# Fitting a minibinder to a UPF0738 protein from Rossellomorea

This site on FZC83_13080, a UPF0738 protein from Rossellomorea, poses a problem of mixed chemistry. Its strands carry aliphatic and aromatic side chains that favor burial, while neighboring loops and helices present charged and polar groups. A binder has to cover the greasy surface without stripping water from polar groups and leaving them unpaired.

Target sequence: MRKVIQFHQTSVENGVLVLHTEQDDLLEGVQAAGQIIADSDRFAFVYLAENAEEYVYLYLEEPIWQELKNVLESGMPVMARGSERTLELHQFQDELQYLVENIKGNGNYGDEMVAKVEAVFFH

Starting minibinder, 88 residues: MKKKRKRKLLIFKAADGSGLPNLSEEQRSLVLQVFALLEELLGFGELPPDADAATVQVSDDTSATVYMFPNEKGEVKLNIILTILEDE

In silico complex, binder last:
């Protein structure tokens, strides 16, 4: 089964977007991979991370997409935070910008995913 | 001198692959080569059937990493990331 971390709460702290998770143990030993892909069935962007054994998938679902749009506009850094650890998500802006541009008008991602992305990131 | 790699993010429904919209002819050719390489790995048992990712070497300068996400219906969606080494 894939290791999935969800983020339901965000905050902006000293010019950094912080993604909060209560799945603290899943951040242990994890390195950011600097790539974002899509899961069109869950209407999510997925930031890739990995530990020594496997990929860990950081799920960024629709409720936080407006904050992600704000990141693209501001260029602020993004971090994932559990109770014991904070992980910088490097390349976040470049990867997300590339991904949303690739999804725009692209039926390969499915009509509903395209419509949702266009509504938030391209009005 | 080799320089920074260029990547393209692609996703499709695994079921029919019939439409690859918004792909250039070159991108479509690369995707079809990636599919053929993945089928060979599966056929020779070199790729576990439950793998969530695989990397195939398309050419000396290009590799593809494919992320395979099955849904509740057992359909597999693919994200394909190309890593290309370029001169200059």
């Amino acid at each position: 089964m894939r290791k999935v971390i969800q983020f339901h709460q965000t905050s902006v702290e000293n010019g950094v977007l912080v993604l909060h998770t209560e799945q603290d143990d899943l951040l242990e030993g994890v390195q950011a991979a600097g790539q974002i892909i899509a899961d069109s069935d869950r209407f999510a962007f997925v930031y890739l991370a990995e530990n020594a054994e496997e990929y860990v998938y950081l799920y960024l679902e629709e409720p936080i997409w407006q904050e992600l749009k704000n990141v693209l506009e501001s260029g602020m850094p993004v971090m994932a935070r559990g109770s014991e650890r904070t992980l910088e998500l490097h390349q976040f802006q470049d990867e997300l910008q590339y991904l949303v541009e690739n999804i725009k008008g692209n039926g390969n991602y499915g009509d509903e995913m395209v419509a949702k992305v266009e509504a938030v990131f391209f009005h | 001198m080799k320089k920074k790699r260029k990547r393209k993010l692609l996703i499709f429904k695994a079921a029919d692959g019939s439409g690859l919209p918004n792909l250039s002819e070159e991108q479509r050719s690369l995707v079809l080569q990636v599919f053929a390489l993945l089928e060979e790995l599966l056929g020779f048992g070199e790729l576990p059937p439950d793998a969530d990712a695989a990397t195939v070497q398309v050419s000396d300068d290009t590799s593809a990493t494919v992320y395979m996400f099955p849904n509740e219906k057992g359909e597999v969606k693919l994200n394909i990331i190309l890593t290309i080494l370029e001169d200059e």

All structures here were computed, and every change in binding is a prediction rather than a measurement.

In the starting model, the binder's first strand lay against target helix residues Y98, L99, N102, N108 and Y109. Its third and fourth strands covered the area around target I37, and a loop reached target R2. Each trial mutated the current lead, the best design up to that point. Mutations always refer to the binder, and target residues are labeled as such.

## Trial 1: K8M/F12N/D52L

K8M/F12N/D52L came out far behind the starting design in the prediction. Binder K8 had rested against target Y98 and F12 against target N108, while D52 formed a salt bridge with target R2 and a hydrogen bond with target Y57. Leucine can supply neither polar interaction, a plausible cost, but the variant could not be placed reliably and the blame could not be divided.

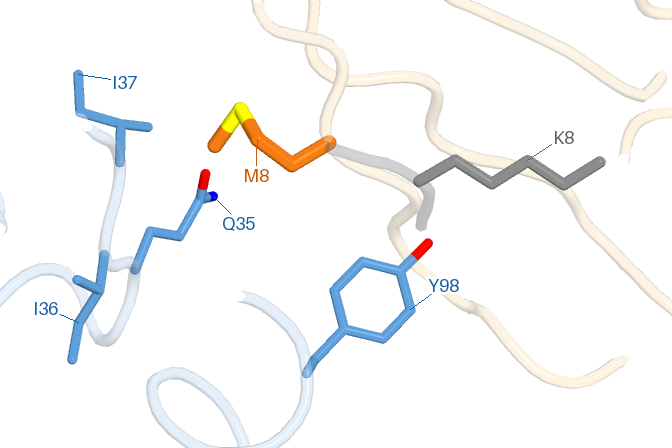
K8M overlaid on the earlier pose, with the old side chain in gray, the new one in orange, and target Q35, I36, I37 and Y98 in blue. Only one of the repeated predictions is pictured each time, with dashes for its possible hydrogen bonds; the description keeps to bonds found in a majority of the models.

## Trial 2: D52L/Y67H/N71Y

D52L/Y67H/N71Y gave a large predicted loss. On the binder's third strand, Y67 had covered target I37, L48 and Y55, and N71 had hydrogen-bonded to target D41. Both changed along with the loop's aspartate. With no trustworthy model of the new complex, the result said little about any one mutation.

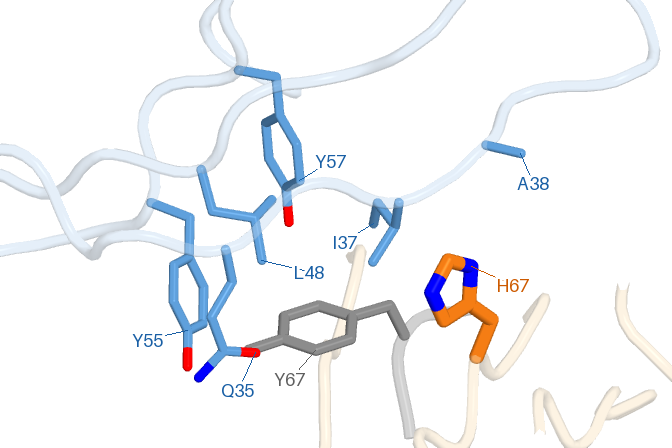
Y67H overlaid on the earlier pose, among target I37, L48, Y55 and Y57.

## Trial 3: K8Y/I11M/M68R

The K8Y/I11M/M68R variant was expected to be a weaker binder. Binder K8 had touched target Y98, I11 had nestled against target A38 and Y109, and M68 had made a backbone hydrogen bond with target R2. Flexible methionine may have fitted less well than branched isoleucine, but the new arrangement was too uncertain to single out a cause.

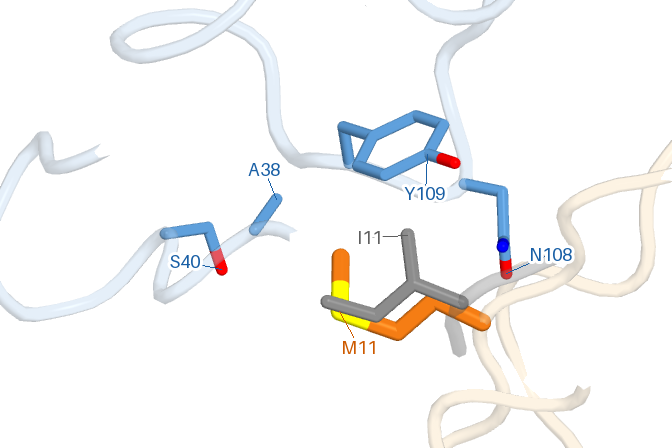
I11M beside target A38, S40, N108 and Y109.

## Trial 4: D52P

On its own, D52P was predicted to be very harmful. Proline has no carboxylate to offer target R2 or Y57, and it also restricts the backbone. No dependable binding mode emerged, so lost polar contacts, a reshaped loop or both could have been responsible.

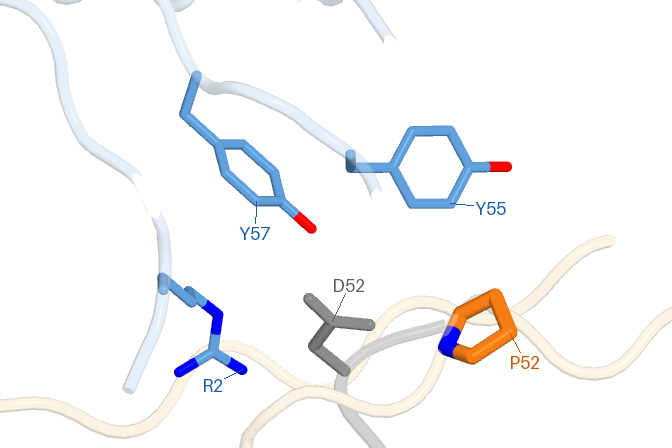
D52P overlaid on the earlier pose, near target R2, Y55 and Y57.

## Trial 5: L9E/F12Y/F69N

A large predicted loss followed L9E/F12Y/F69N. Binder L9 had leaned on target Y98 and L99, and F69 had spanned target R2, I37, D39 and Y57. Making both polar probably sacrificed hydrophobic contact, while F12Y added a hydroxyl near target N108. The variant's own contacts remained unresolved.

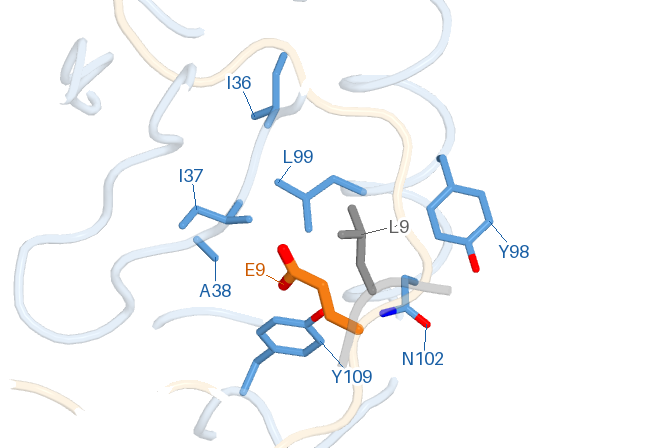
L9E overlaid on the earlier pose, with target I36, Y98, L99 and N102.

## Trial 6: L10Y/F12S/A53W

L10Y/F12S/A53W came out behind in the prediction. Binder L10 had only grazed target N102 and Y109, as A53 had target Y55. Large rings can fill gaps but also need room, and serine removed the ring that had met target N108. Without a reliable placement, neither crowding nor lost contact could be confirmed.

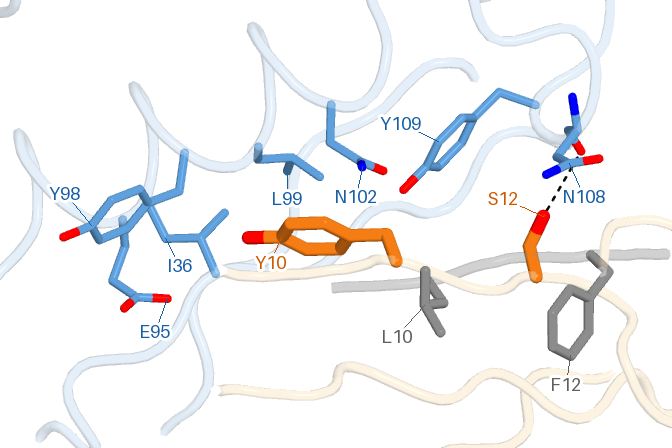
L10Y and F12S with target Y98, N102, N108 and Y109.

## Trial 7: N79V

N79V alone was expected to make a much weaker binder. From the binder's fourth strand, N79 had lain against target I37 and hydrogen-bonded to the backbone of target A38. Valine's side chain cannot make that bond. Although the new complex was uncertain, the result suggested that this spot beside a hydrophobic residue needed a polar partner.

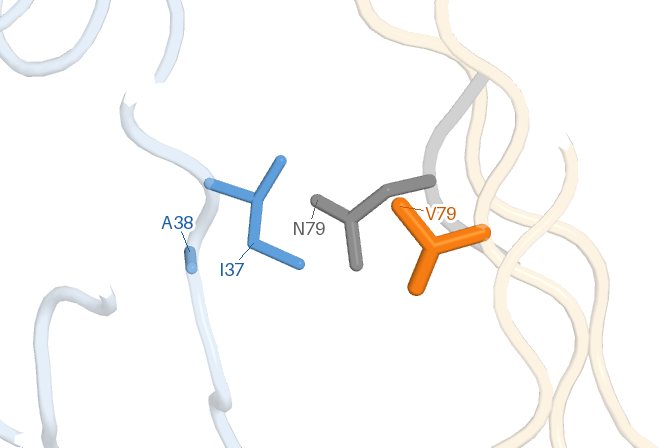
N79V next to target I37 and A38.

## Trial 8: F12V/D52G/F69L

Together, F12V/D52G/F69L were predicted to be very harmful. Glycine removed the charge facing target R2, valine shrank the side chain by target N108, and leucine replaced the flat ring against target I37 and Y57. Any of these could have mattered, and no credible pose was available to distinguish them.

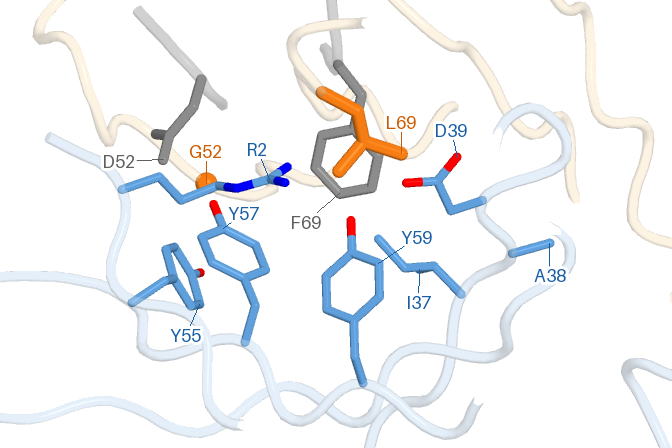
F69L and D52G with target R2, I37, D39, Y55 and Y57.

## Trial 9: K8V/F69L/N79M

K8V/F69L/N79M fell far behind in the prediction, leaving the starting design as the current lead. Valine shortened the side chain beside target Y98, the ring of binder F69 was lost again, and methionine lacked the amide that had bonded to target A38. That last change echoed N79V, though it was not isolated here and the binding geometry stayed unclear.

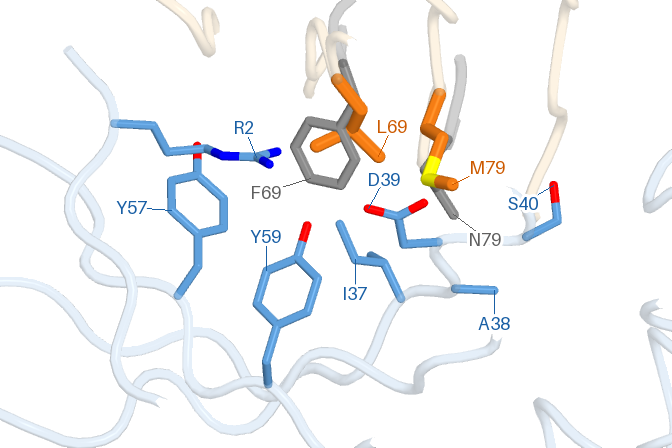
F69L and N79M with target R2, I37, A38, D39 and Y57.

## Trial 10: Y67H

Y67H by itself produced a large predicted gain and became the current lead. Histidine kept tyrosine's contacts with target I37, L48 and Y55, and added both packing and a hydrogen bond with target Y57. Binder D52 gave up its own hydrogen bond to that tyrosine and gained a backbone one with target R2, while binder N22 lost its bond to target G105.

The smaller ring seemed to suit a patch that was hydrophobic but also offered a hydrogen-bond partner. The same mutation had been present in trial 2, so that loss probably came from D52L, N71Y or the combination.

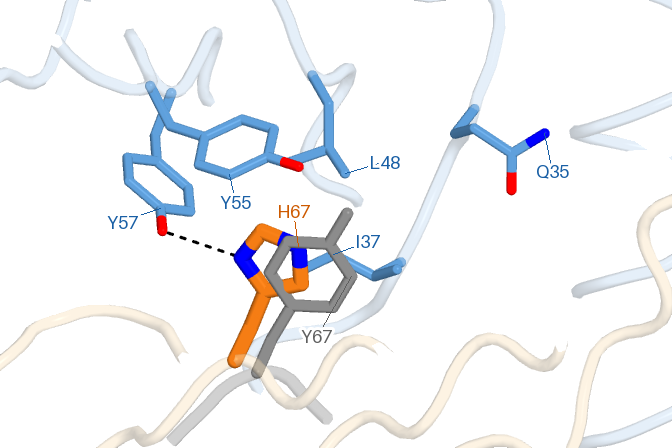
Y67H among target Q35, I37, L48, Y55 and Y57.

## Trial 11: F12L/D52R/A53I

Added to the Y67H design, F12L/D52R/A53I brought a large predicted loss. In the current lead, binder F12 only brushed target N108, A53 touched target Y55, and D52 paired with target R2. Arginine would turn that attraction into repulsion. This variant could not be positioned with confidence, but every replacement of D52 had removed its negative charge and accompanied a predicted loss.

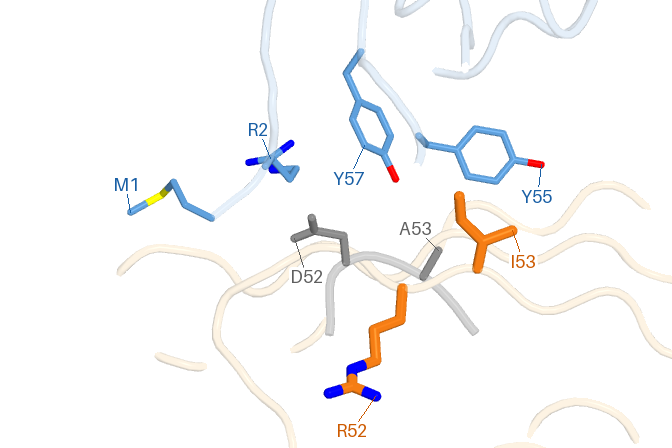
D52R and A53I near target M1, R2, Y55 and Y57.

## Trial 12: N71Y

With N71Y, the design was expected to be a much weaker binder. Binder N71 had sat against target D41 and hydrogen-bonded to it. Tyrosine can also donate a hydrogen bond, but from the far end of a bulky ring. A mismatch in reach was plausible, though no reliable structure showed it.

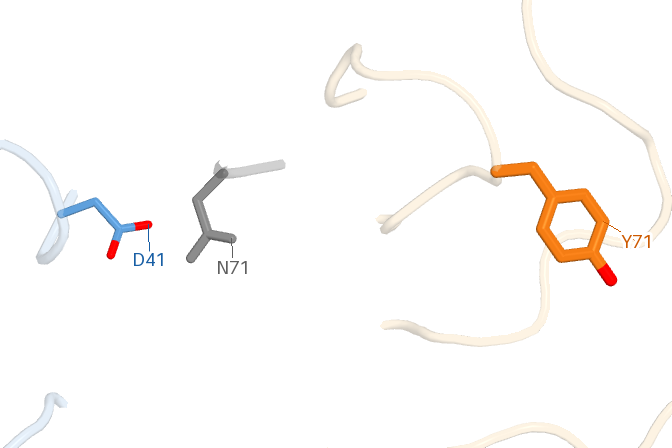
N71Y overlaid on the earlier pose, beside target D41.

## Trial 13: F12H/T55K/T65V

F12H/T55K/T65V came out far ahead in the prediction and joined Y67H in the current lead. Where binder F12 had skimmed target N108, H12 hydrogen-bonded to target S40 and lay against target S40 and Y109. Binder V65, with a methyl in place of threonine's hydroxyl, turned a glancing contact with target Y55 into packing. Binder K55 just reached that same tyrosine, whereas T55 had made no consistent contact.

Elsewhere, binder L10 gained backbone hydrogen bonds with target Y98 and N102, and N22 bonded to target N108. Binder K77 lost its hydrogen bond to target S40 and its packing against target D41. The first strand appeared to have reseated, but this trial could not apportion credit among the mutations.

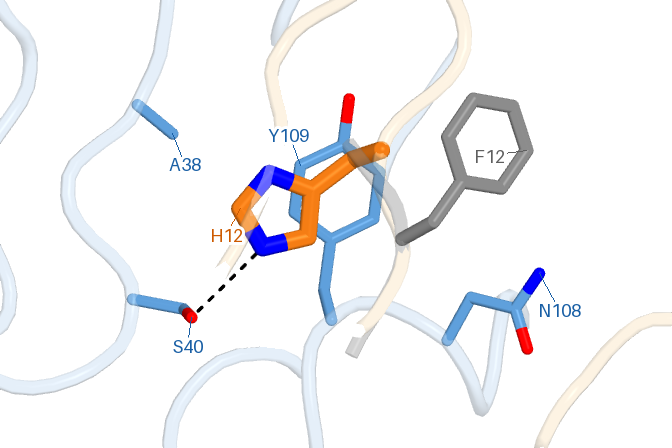
F12H with target A38, S40, N108 and Y109.

## Trial 14: L10Q

L10Q was predicted to be very harmful to this new lead. Leucine had rested on target Y98, with backbone hydrogen bonds to target Y98 and N102. Glutamine contacted target I37 instead, and binder N22 lost its bond to target N108. Backbone bonds can depend on side chains: leucine had probably helped hold the strand where they could form.

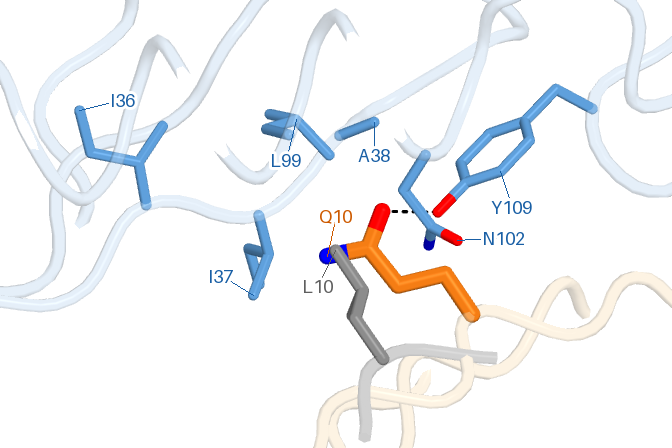
L10Q, with the old binder overlaid on the new pose, near target I37, L99, N102 and Y109.

## Trial 15: K8R/A53L/N71H

K8R/A53L/N71H led to a large predicted loss. Yet each position kept its partner: R8 formed a salt bridge with target E95, L53 touched target Y55, and H71 hydrogen-bonded to target D41. Those contacts did not explain the result. Farther away, binder K77 replaced H12 as the hydrogen-bond partner of target S40, and binder N22 lost its bond to target N108, hinting at a subtly altered fit.

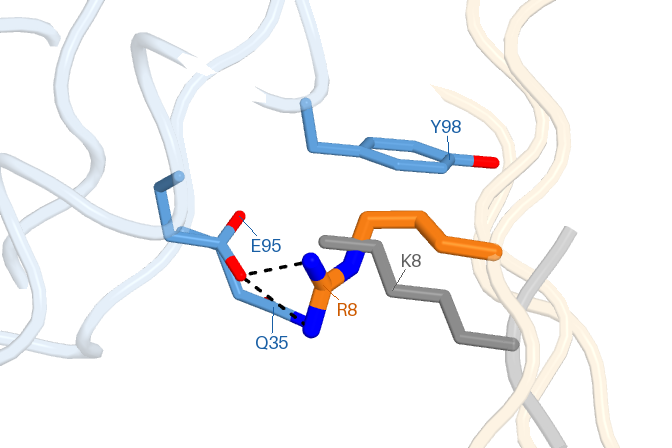
K8R near target Q35, E95 and Y98.

## Trial 16: K8L

K8L finished far behind the current lead in the prediction. Lysine's salt bridge with target E95 gave way to a faint leucine contact with target Y98. Binder R7 took over the salt bridge, but hydrogen bonds from binder L10 to target Y98 and binder N22 to target N108 disappeared. Supplying the charge from a neighboring position apparently did not preserve the strand's fit.

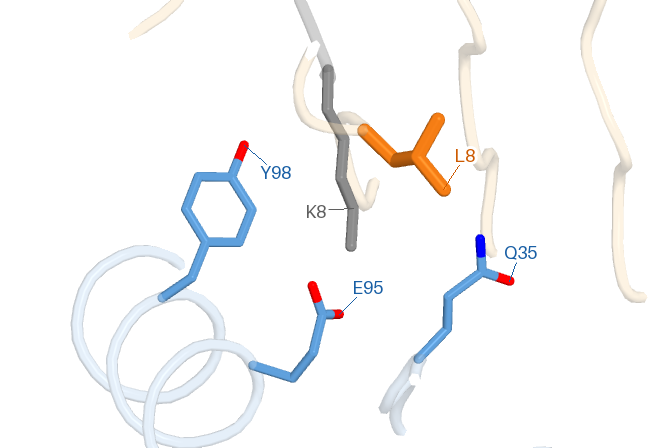
K8L near target Q35, E95 and Y98.

## Trial 17: H12I

The H12I variant was expected to be a much weaker binder. Isoleucine lost histidine's contacts with target S40 and Y109 and only grazed target N108, much as phenylalanine had. Binder K77 bonded to target S40 again, while binder L10 and N22 lost their bonds to target Y98 and N108, respectively. This partial reversal suggested that histidine's polar ring had contributed substantially in trial 13.

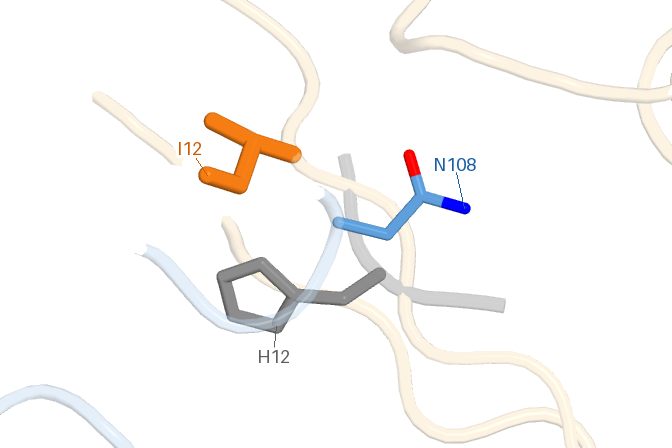
H12I, with the old binder overlaid on the new pose, beside target N108.

## Trial 18: K55I

K55I gave a predicted loss and was not kept. Lysine's light touch on target Y55 vanished, and isoleucine found no lasting partner. Binder K8 gained a hydrogen bond to target Q35 and K77 settled against target D41, while binder N22 lost its bond to target N108. These mixed changes offered no clear explanation.

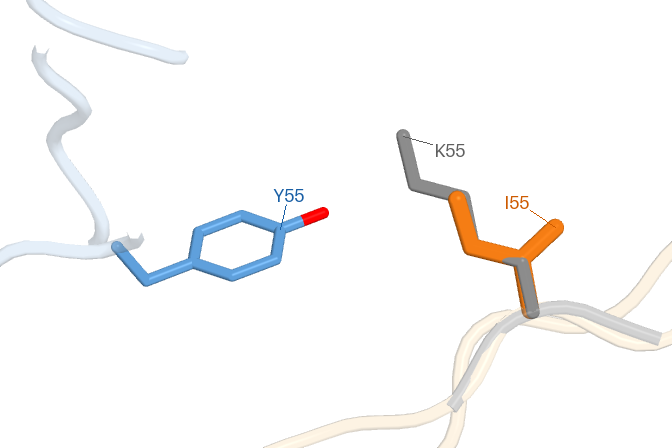
Binder mutation K55I beside target Y55.

## The design with F12H/T55K/T65V/Y67H

The best design overall came from trial 13 and carried F12H/T55K/T65V/Y67H. It was expected to be a much stronger binder than the start, and its interface was modelled with confidence.

Final sequence: MKKKRKRKLLIHKAADGSGLPNLSEEQRSLVLQVFALLEELLGFGELPPDADAAKVQVSDDTSAVVHMFPNEKGEVKLNIILTILEDE

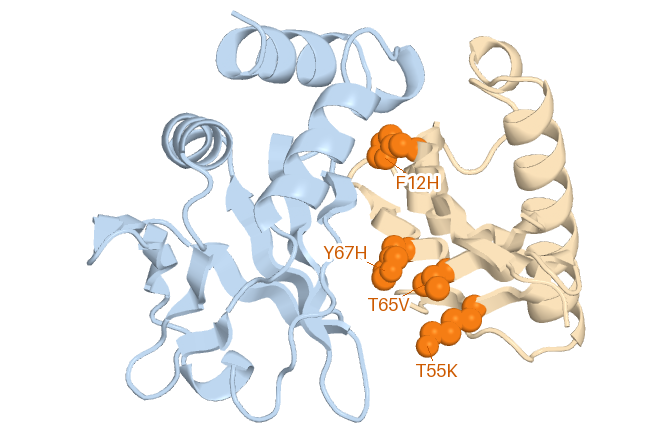
The whole final complex, with the target in pale blue, the binder in pale orange and the side chains changed from the start as orange spheres.

## What this target wants from a binder

Over target I37, L48, Y55 and Y57, the predictions favored close packing with well-placed hydrogen bonds. That meant histidine over tyrosine at binder position 67, and asparagine at 79 to reach the backbone of target A38. Binder F69 and V65 supplied hydrophobic cover, although neither position was tested alone.

Along the binder's first strand, the predictions favored lysine at 8 for target E95, leucine at 10 against target Y98, and histidine at 12 between target S40 and Y109. Facing the target's loops, they favored aspartate at 52 for target R2 and a compact asparagine at 71 for target D41. Lysine was preferred to isoleucine at binder position 55, for unclear reasons.

The changes to avoid, by these predictions, were removing the charge at binder position 8 or 52, putting a hydrophobic side chain at 12 or 79, making 10 polar, and placing a bulky ring at 71.